# Designing a nanobody against a barstar domain protein

The target is a barstar (barnase inhibitor) domain-containing protein from Alcaligenaceae.

Target sequence: MTRSGLSPLQKQLQRGGVLDSSAHAPDALADAAREQGLAFFSADCDRARSRSAAMRAIAKAVDFPEFFGGSFDALYDCLCDTVLDQKGGVVLWLEKLHSGDPALKDDAKRIETVCGDVADFAKENGRVFAFAISHAGRHPDPVPGEAQSWSATGGD

Starting nanobody, numbered sequentially along the chain: QVQLQESGGGLVQAGGSLRLSCAASGRTDSSRPWGWFRQAPGKEREFVAAIFGKRLGTNYADSVKGRFTISRDNAKNTVYLQMNSLKPEDTAVYYCAAVQGVGKRSSELYWGQGTQVTVSS

Backbone model:
């Protein structure tokens, strides 16, 4: 039963599923998640130029098991396990996933589909999975004189 | 608390086969991922194979792909590693690992004690 007085954002989080990233700042989602006992994770996907790099960004942000491996089936399983390990559930922000890059377009769509499937799983198990994807366009060409490699040394 | 017990290690000639088993006891969620790691003397522990519990996907290190097969029997709380076409480079202590938690903090695995596999040339 929904509590009286929940804000529109709080109600939206409790429903789970996809959130409009243009309507919410990640800090506001983090605050709302904390208020409702939900875990919040933000994965910085901006420098991911491949499926493997995007999967590593997600795995690092959520702290998946060492043997995650980066497949879409593993993504589903690990996100579902994360939902079950959090009392209320999970809010996931994917920062600057380059859906507009031909190298990532299909993979970004599959990531979104997997996240939707995780939201369905969470609902079936009395938990929340809500997610937002900050979509980005084509990666710019490498700037002359800059290293092209990307470091995954962000925080856990 | 989860406890893991490996068995099935031993000495085998190159080209031979072994099957490792890892039985879990205590509170376990049979839908959680399980895996195998190995460590040769003087080397860092490396990933070998994993099997996931919901969509039952598998993942293998490139060095063992096509030769090793991971499987699970949830009714027995047991994971298996079938190792075929063994090479001397496969010599190591093999460790079973199970997920303790995901997304609460750094991921933590329960580890078994290990079982020695020695492949002679």
């Amino acid at each position: 039963m929904t509590r009286s007085g929940l804000s529109p954002l709080q109600k939206q989080l409790q429903r789970g599923g996809v959130l409009d990233s243009s309507a919410h700042a990640p800090d506001a989602l983090a605050d709302a998640a904390r208020e409702q006992g939900l875990a919040f994770f933000s994965a910085d996907c901006d420098r991911a130029r491949s499926r493997s790099a995007a999967m590593r960004a997600i795995a690092k942000a959520v702290d998946f098991p060492e043997f995650f491996g980066g497949s879409f089936d593993a993504l589903y399983d690990c996100l579902c396990d994360t939902v079950l390990d959090q009392k209320g559930g999970v809010v996931l922000w994917l920062e600057k996933l380059h859906s507009g890059d031909p190298a990532l377009k299909d993979d970004a769509k599959r990531i979104e589909t997997v996240c939707g499937d995780v939201a369905d799983f969470a609902k079936e198990n009395g938990r929340v999975f809500a997610f937002a994807i900050s979509h980005a366009g084509r990666h710019p060409d490498p700037v002359p004189g800059e290293a092209q490699s990307w470091s995954a040394t962000g925080g856990d | 608390q989860v406890q893991l017990q490996e068995s099935g290690g031993g000495l085998v000639q190159a080209g031979g086969s072994l099957r490792l088993s890892c039985a879990a006891s205590g509170r376990t969620d049979s839908s959680r991922p399980w895996g195998w790691f190995r460590q040769a003397p003087g080397k860092e522990r490396e990933f070998v194979a994993a099997i996931f519990g919901k969509r039952l996907g598998t993942n293998y290190a490139d060095s063992v792909k096509g030769r090793f097969t991971i499987s699970r029997d949830n009714a027995k709380n047991t994971v298996y590693l079938q190792m075929n076409s063994l090479k001397p480079e496969d010599t190591a202590v093999y460790y079973c690992a199970a997920v303790q938690g995901v997304g609460k903090r750094s991921s933590e695995l329960y580890w078994g004690q290990g079982t020695q596999v020695t492949v002679s040339s």

All structures and outcomes here are computed rather than measured, with each mutation's effect inferred from how a prediction model rates the interface.

Round 1. What do S31D, R55N, N59D and S106Y do to the starting nanobody? Its R55 in CDR2 meets target D73, Y76 and D77 and forms a salt bridge with D117. Binder N59 hydrogen-bonds to the target's F67 backbone, while S31 and S106 graze target D81 and D63. The set is predicted to impair binding and is dropped. The binder shifts, and although its D59 bonds to target G69 and S71, N55 holds nothing. Losing arginine's reach and charge is a plausible cause.

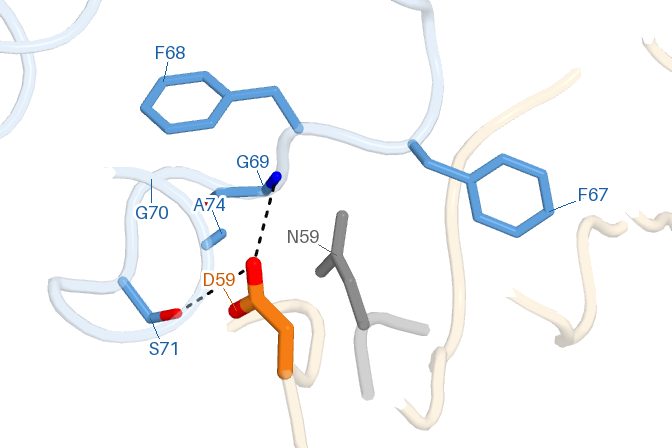
N59D near target F67, G69 and S71, with the old side chain gray, the new one orange and target residues blue. These views use one predicted model apiece and draw its polar contacts as dashes; a bond that most other predictions lack is treated as absent in the text.

Round 2. How do R55Y, V102N and K104T fare? Besides R55, they replace CDR3's V102, which rests against target F64, P65 and T82, and K104, which has no lasting partner. Computed binding goes down sharply, so the starting sequence remains the working design. No reliable binding position emerges, but tyrosine cannot form the salt bridge, and asparagine probably suits a largely nonpolar patch poorly.

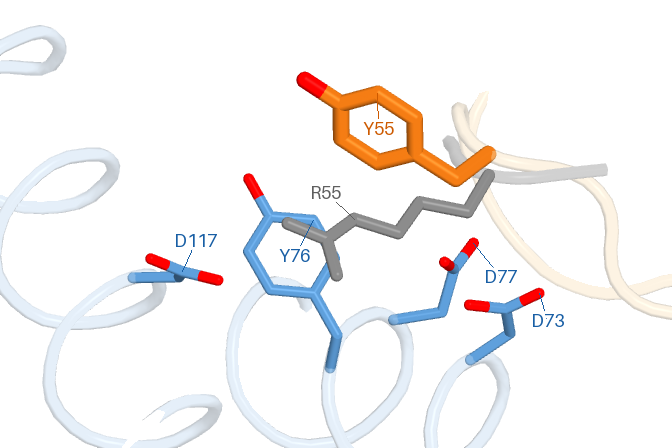
R55Y overlaid on the earlier pose, beside target D73, Y76, D77 and D117.

Round 3. What follows from G103N alone? This CDR3 glycine only brushes target V62, D63 and T82. The mutation is predicted to improve binding and enters the working design. Binder N103 just reaches target D85, and N59 gains contact with target G69. These contacts explain little; replacing a flexible glycine may steady the loop.

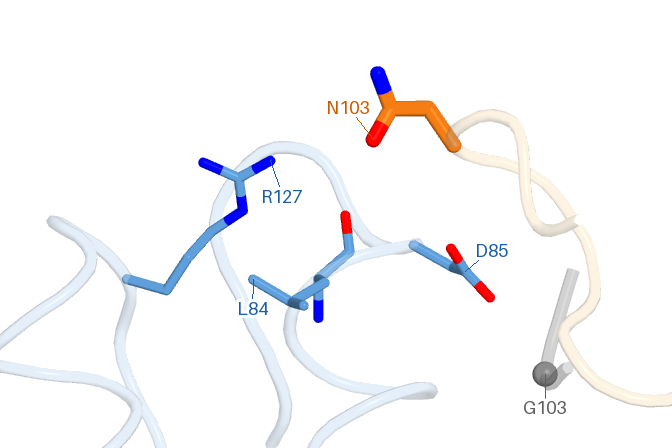
G103N near target L84, D85 and R127, with the old binder overlaid on the new pose.

Round 4. What about R32L, G57R and N103D? CDR1's R32 forms salt bridges with target D81 and D85, while binder G57 and N103 skim target D73 and D85. Together they are predicted to diminish binding greatly and are discarded. The model cannot place this variant with confidence. Removing a positive charge and adding a negative one beside the target's aspartates may be responsible.

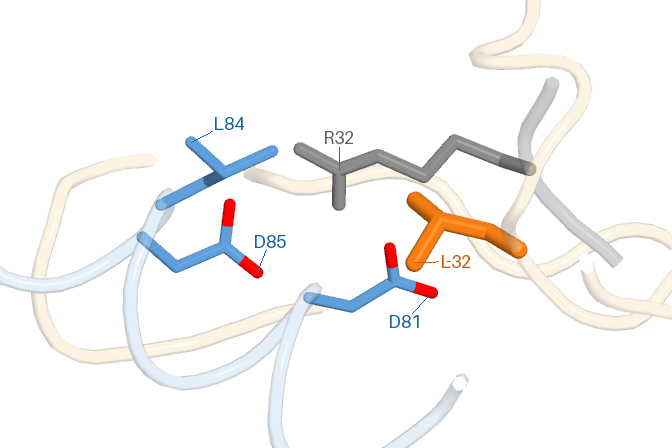
R32L overlaid on the earlier pose, beside target D81, L84 and D85.

Round 5. Where do P33A, K54L and V102L lead? Binder P33 lies against target F67. CDR2's K54 runs along target D77, C80 and F121 and pairs with D81, while binder V102 now only grazes target D85. Computed binding goes up, and all three join the working design. In a shifted pose, binder L102 nestles among target P65, F67, D77, C78 and D81, and L54 adds target Y76 while giving up the salt bridge. Binder A33 retains only faint contact with target F67. Better burial of nonpolar surface is a likely explanation, though no mutation is isolated.

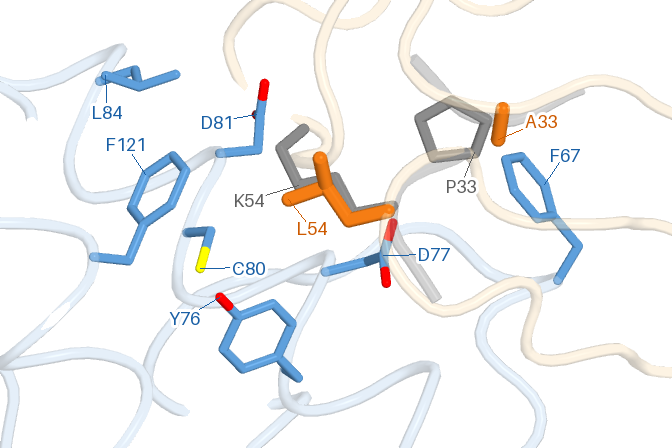
K54L and P33A with target F67, Y76, D77, C80 and F121.

Round 6. Does E108F matter? The CDR3 glutamate has no steady partner on the target. Computed binding is essentially unchanged, and the mutation is not kept. The phenylalanine finds no partner either, which probably explains the indifference.

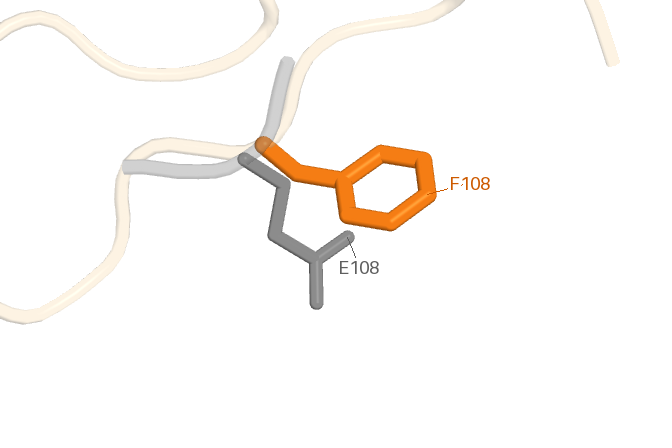
E108F, with no target residue close enough to draw.

Round 7. What happens with G53Y, L54Y, G101Y and K104H? Binder G53 and L54 make backbone hydrogen bonds to target D77, with L54 also touching Y76, C80 and F121. Binder G101 skims target D81, and K104 now lies along target D63 to E66, bonding backbone to backbone with D63. The combination is predicted to impair binding severely and is set aside. Binder Y53 and Y54 preserve the old contacts, and Y101 meets target D81 and D85. However, binder H104 leaves the D63 stretch and L102 loses target D77, suggesting that CDR3 is dislodged.

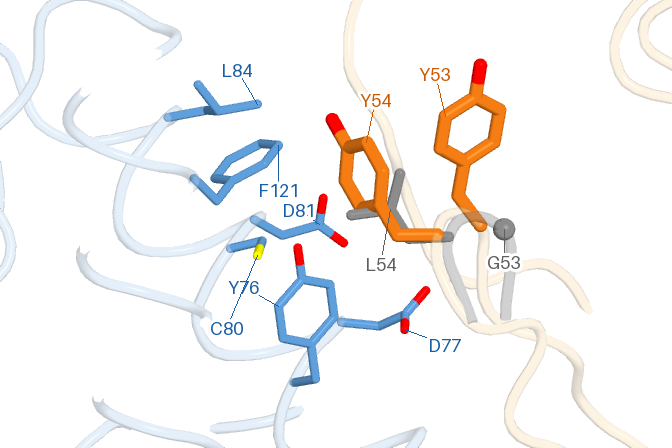
L54Y and G53Y with target Y76, D77, C80 and F121.

Round 8. What does Q100E change? This CDR3 glutamine makes no lasting target contact. Computed binding stays about level, so the working design keeps Q100. The glutamate is also unengaged and seems tolerated for that reason, although binder R32 loses some contact with target D81.

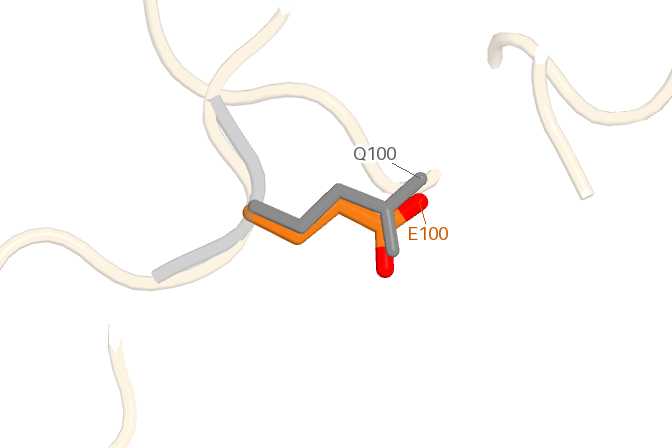
Q100E, with no target residue within drawing range.

Round 9. How does the binder respond to R32S, R55N and G101I? Its arginines form salt bridges with target D81 and D117 respectively, and its G101 brushes target D81. A steep fall in computed binding rules the set out. No dependable complex is predicted, plausibly because neither neutral replacement can pair with these acidic residues.

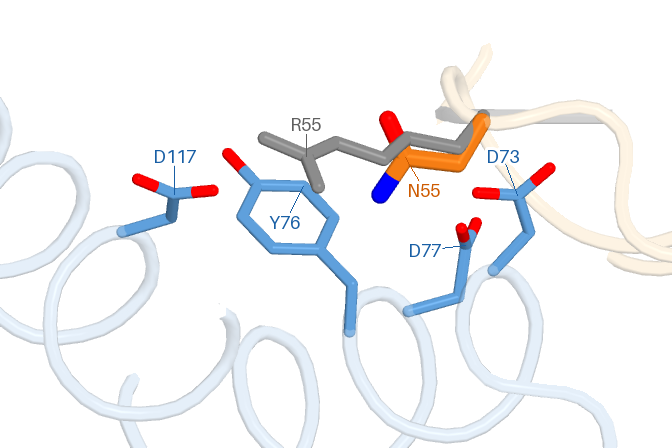
R55N overlaid on the earlier pose, beside target D73, Y76, D77 and D117.

Round 10. What is the effect of L54Q? The binder's leucine covers target Y76, D77, C80 and F121. The mutation is predicted to diminish binding, so leucine stays. Glutamine keeps Y76 and D77 but loses C80 and F121, and a new bond from binder S106 to target D85 does not make up the difference. This patch appears to prefer nonpolar surface, which the earlier lysine's long carbon chain could partly supply.

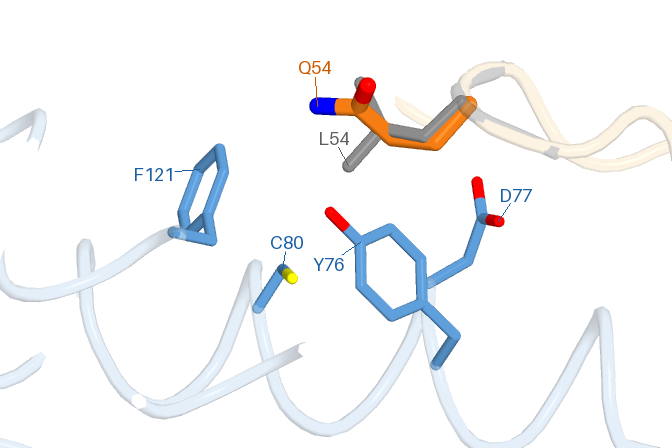
L54Q with target Y76, D77, C80 and F121.

Round 11. What comes of G57K, G101D, L102G and K104I? The binder's glycines sit lightly near target D73 and D81, its L102 fills the site between target F67 and C78, and its K104 follows target D63 to E66. These mutations are predicted to impair binding greatly, and none is retained. The modelled placement becomes unreliable. Glycine would leave the leucine's site empty, and the added aspartate could repel target D81.

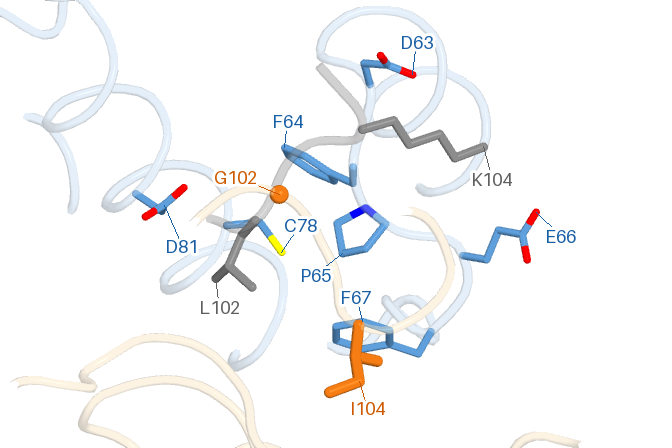
L102G and K104I overlaid on the earlier pose, beside target D63, P65, F67, C78 and D81.

Round 12. How do R32H, N59Y and L102Y compare? Binder R32 pairs with target D81, N59 touches target G69 and bonds to the F67 backbone, and L102 sits between target F67 and C78. Computed binding drops far below that of the working design, which stands. With no trustworthy structure, the cause is uncertain: the tyrosines may be too bulky, and histidine is usually uncharged.

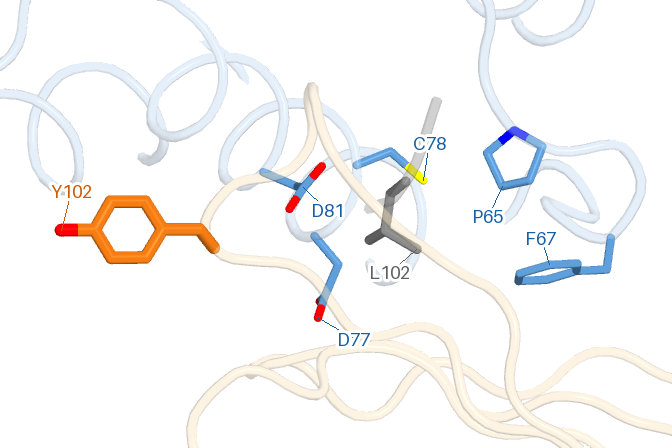
L102Y overlaid on the earlier pose, beside target P65, F67, D77, C78 and D81.

Round 13. What do G53V, K104S, E108F and L109K bring? Binder G53 bonds through its backbone to target D77, K104 lies along target D63 to E66, and neither E108 nor L109 has a steady partner. The set is predicted to boost binding and becomes part of the working design. Binder V53 and S104 keep their backbone bonds, and S104 adds a hydrogen bond to target D63. Binder F108 now meets target F67, while K109 stays unengaged. The added bond and aromatic contact may both help; since E108F alone changed little, any benefit from it seems to depend on its companions.

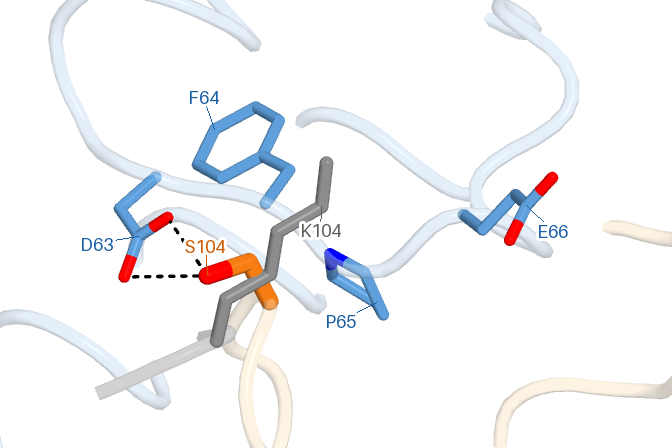
K104S with target D63, F64, P65 and E66.

Round 14. Does V53I make a difference? The binder's valine holds target D77 through its backbone. Computed binding hardly moves, and valine stays. Isoleucine makes the same bond, as glycine and tyrosine did, so this contact appears indifferent to the side chain.

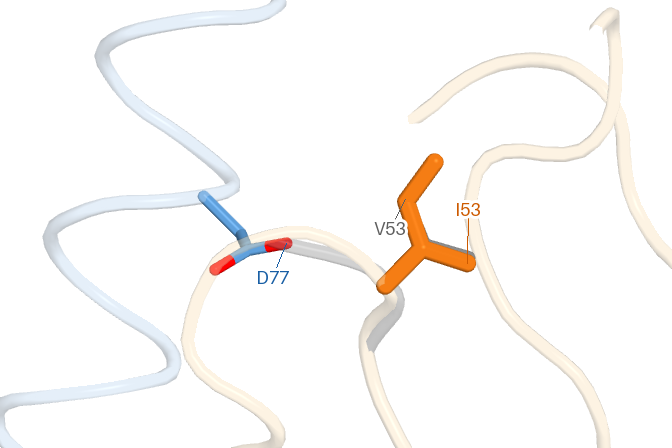
V53I beside target D77.

Round 15. And N103K? The binder's asparagine now lightly touches target D63, F64 and P65. There is no appreciable change in computed binding, so N103 remains. Lysine forms a salt bridge with target D81 and contacts D85. The contacts do not explain the tie, though exposed salt bridges often gain little over interactions with water.

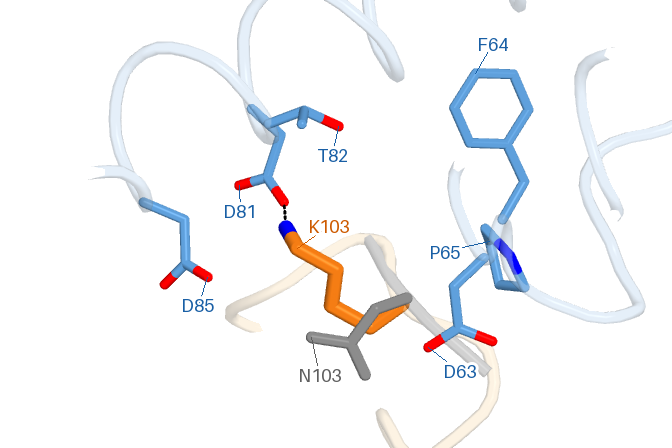
N103K with target D63, F64, P65, D81 and D85.

Round 16. What results from F52L, R55K, L102Y and R105E? CDR2's F52 sits among target F67, F68, A74, D77 and C78, with binder L102 also against F67 and C78. Binder R55 and R105 pair with target D117 and D63. The set is predicted to diminish binding drastically and is rejected. No convincing complex forms in the model. Reversing the charge facing target D63 and reshaping the nonpolar core could each contribute.

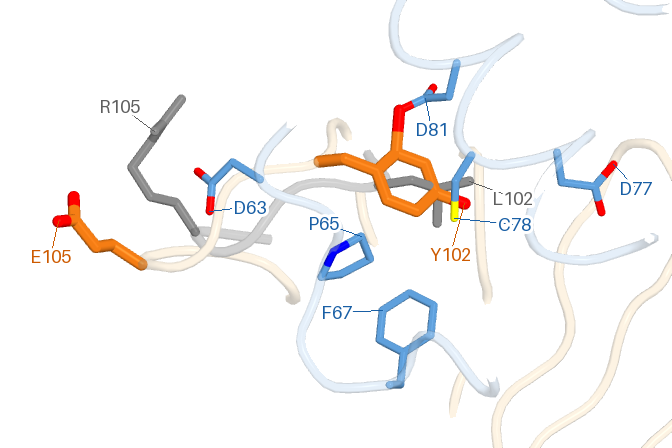
L102Y and R105E overlaid on the earlier pose, beside target D63, F67, C78 and D81.

The best design is that of round 13, carrying P33A, G53V, K54L, V102L, G103N, K104S, E108F and L109K. Its interface is modelled with confidence, and it is predicted to bind far better than the start.

Final nanobody: QVQLQESGGGLVQAGGSLRLSCAASGRTDSSRAWGWFRQAPGKEREFVAAIFVLRLGTNYADSVKGRFTISRDNAKNTVYLQMNSLKPEDTAVYYCAAVQGLNSRSSFKYWGQGTQVTVSS

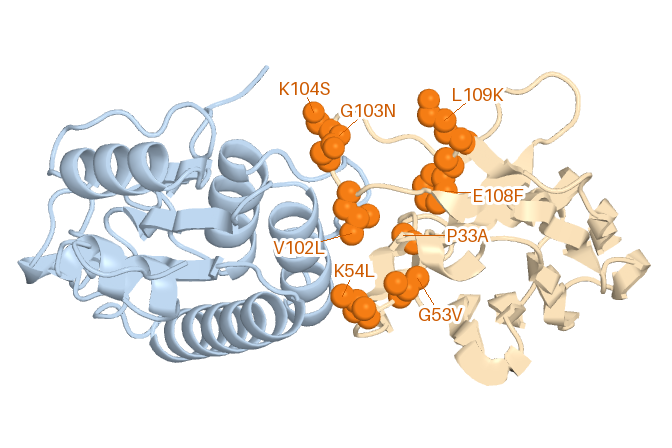
The final complex, with the target pale blue, the binder pale orange and the changed side chains as orange spheres.

The predictions favor a nonpolar core around target F67 and C78. Binder F52 and L102 touch both, while A33, F47, V99 and F108 gather around target F67. Leucine suits binder position 54, against target Y76 and C80.

Around this core, they favor positive charges facing the target's acidic residues: binder R32 with D81, R55 with D117 and R105 with D63. Hydrogen bonds complete the fit, from the backbone of binder positions 53 to 55 to target D77, from N59 to the target's F67 backbone, and from the small, polar S104 to target D63. At binder position 103, asparagine is preferred to glycine, and lysine does about as well.

The clearest mutation to avoid is L54Q. Replacing binder R32 or R55, or putting glycine, asparagine or tyrosine at position 102, also accompanies lower computed binding every time, though always alongside other mutations.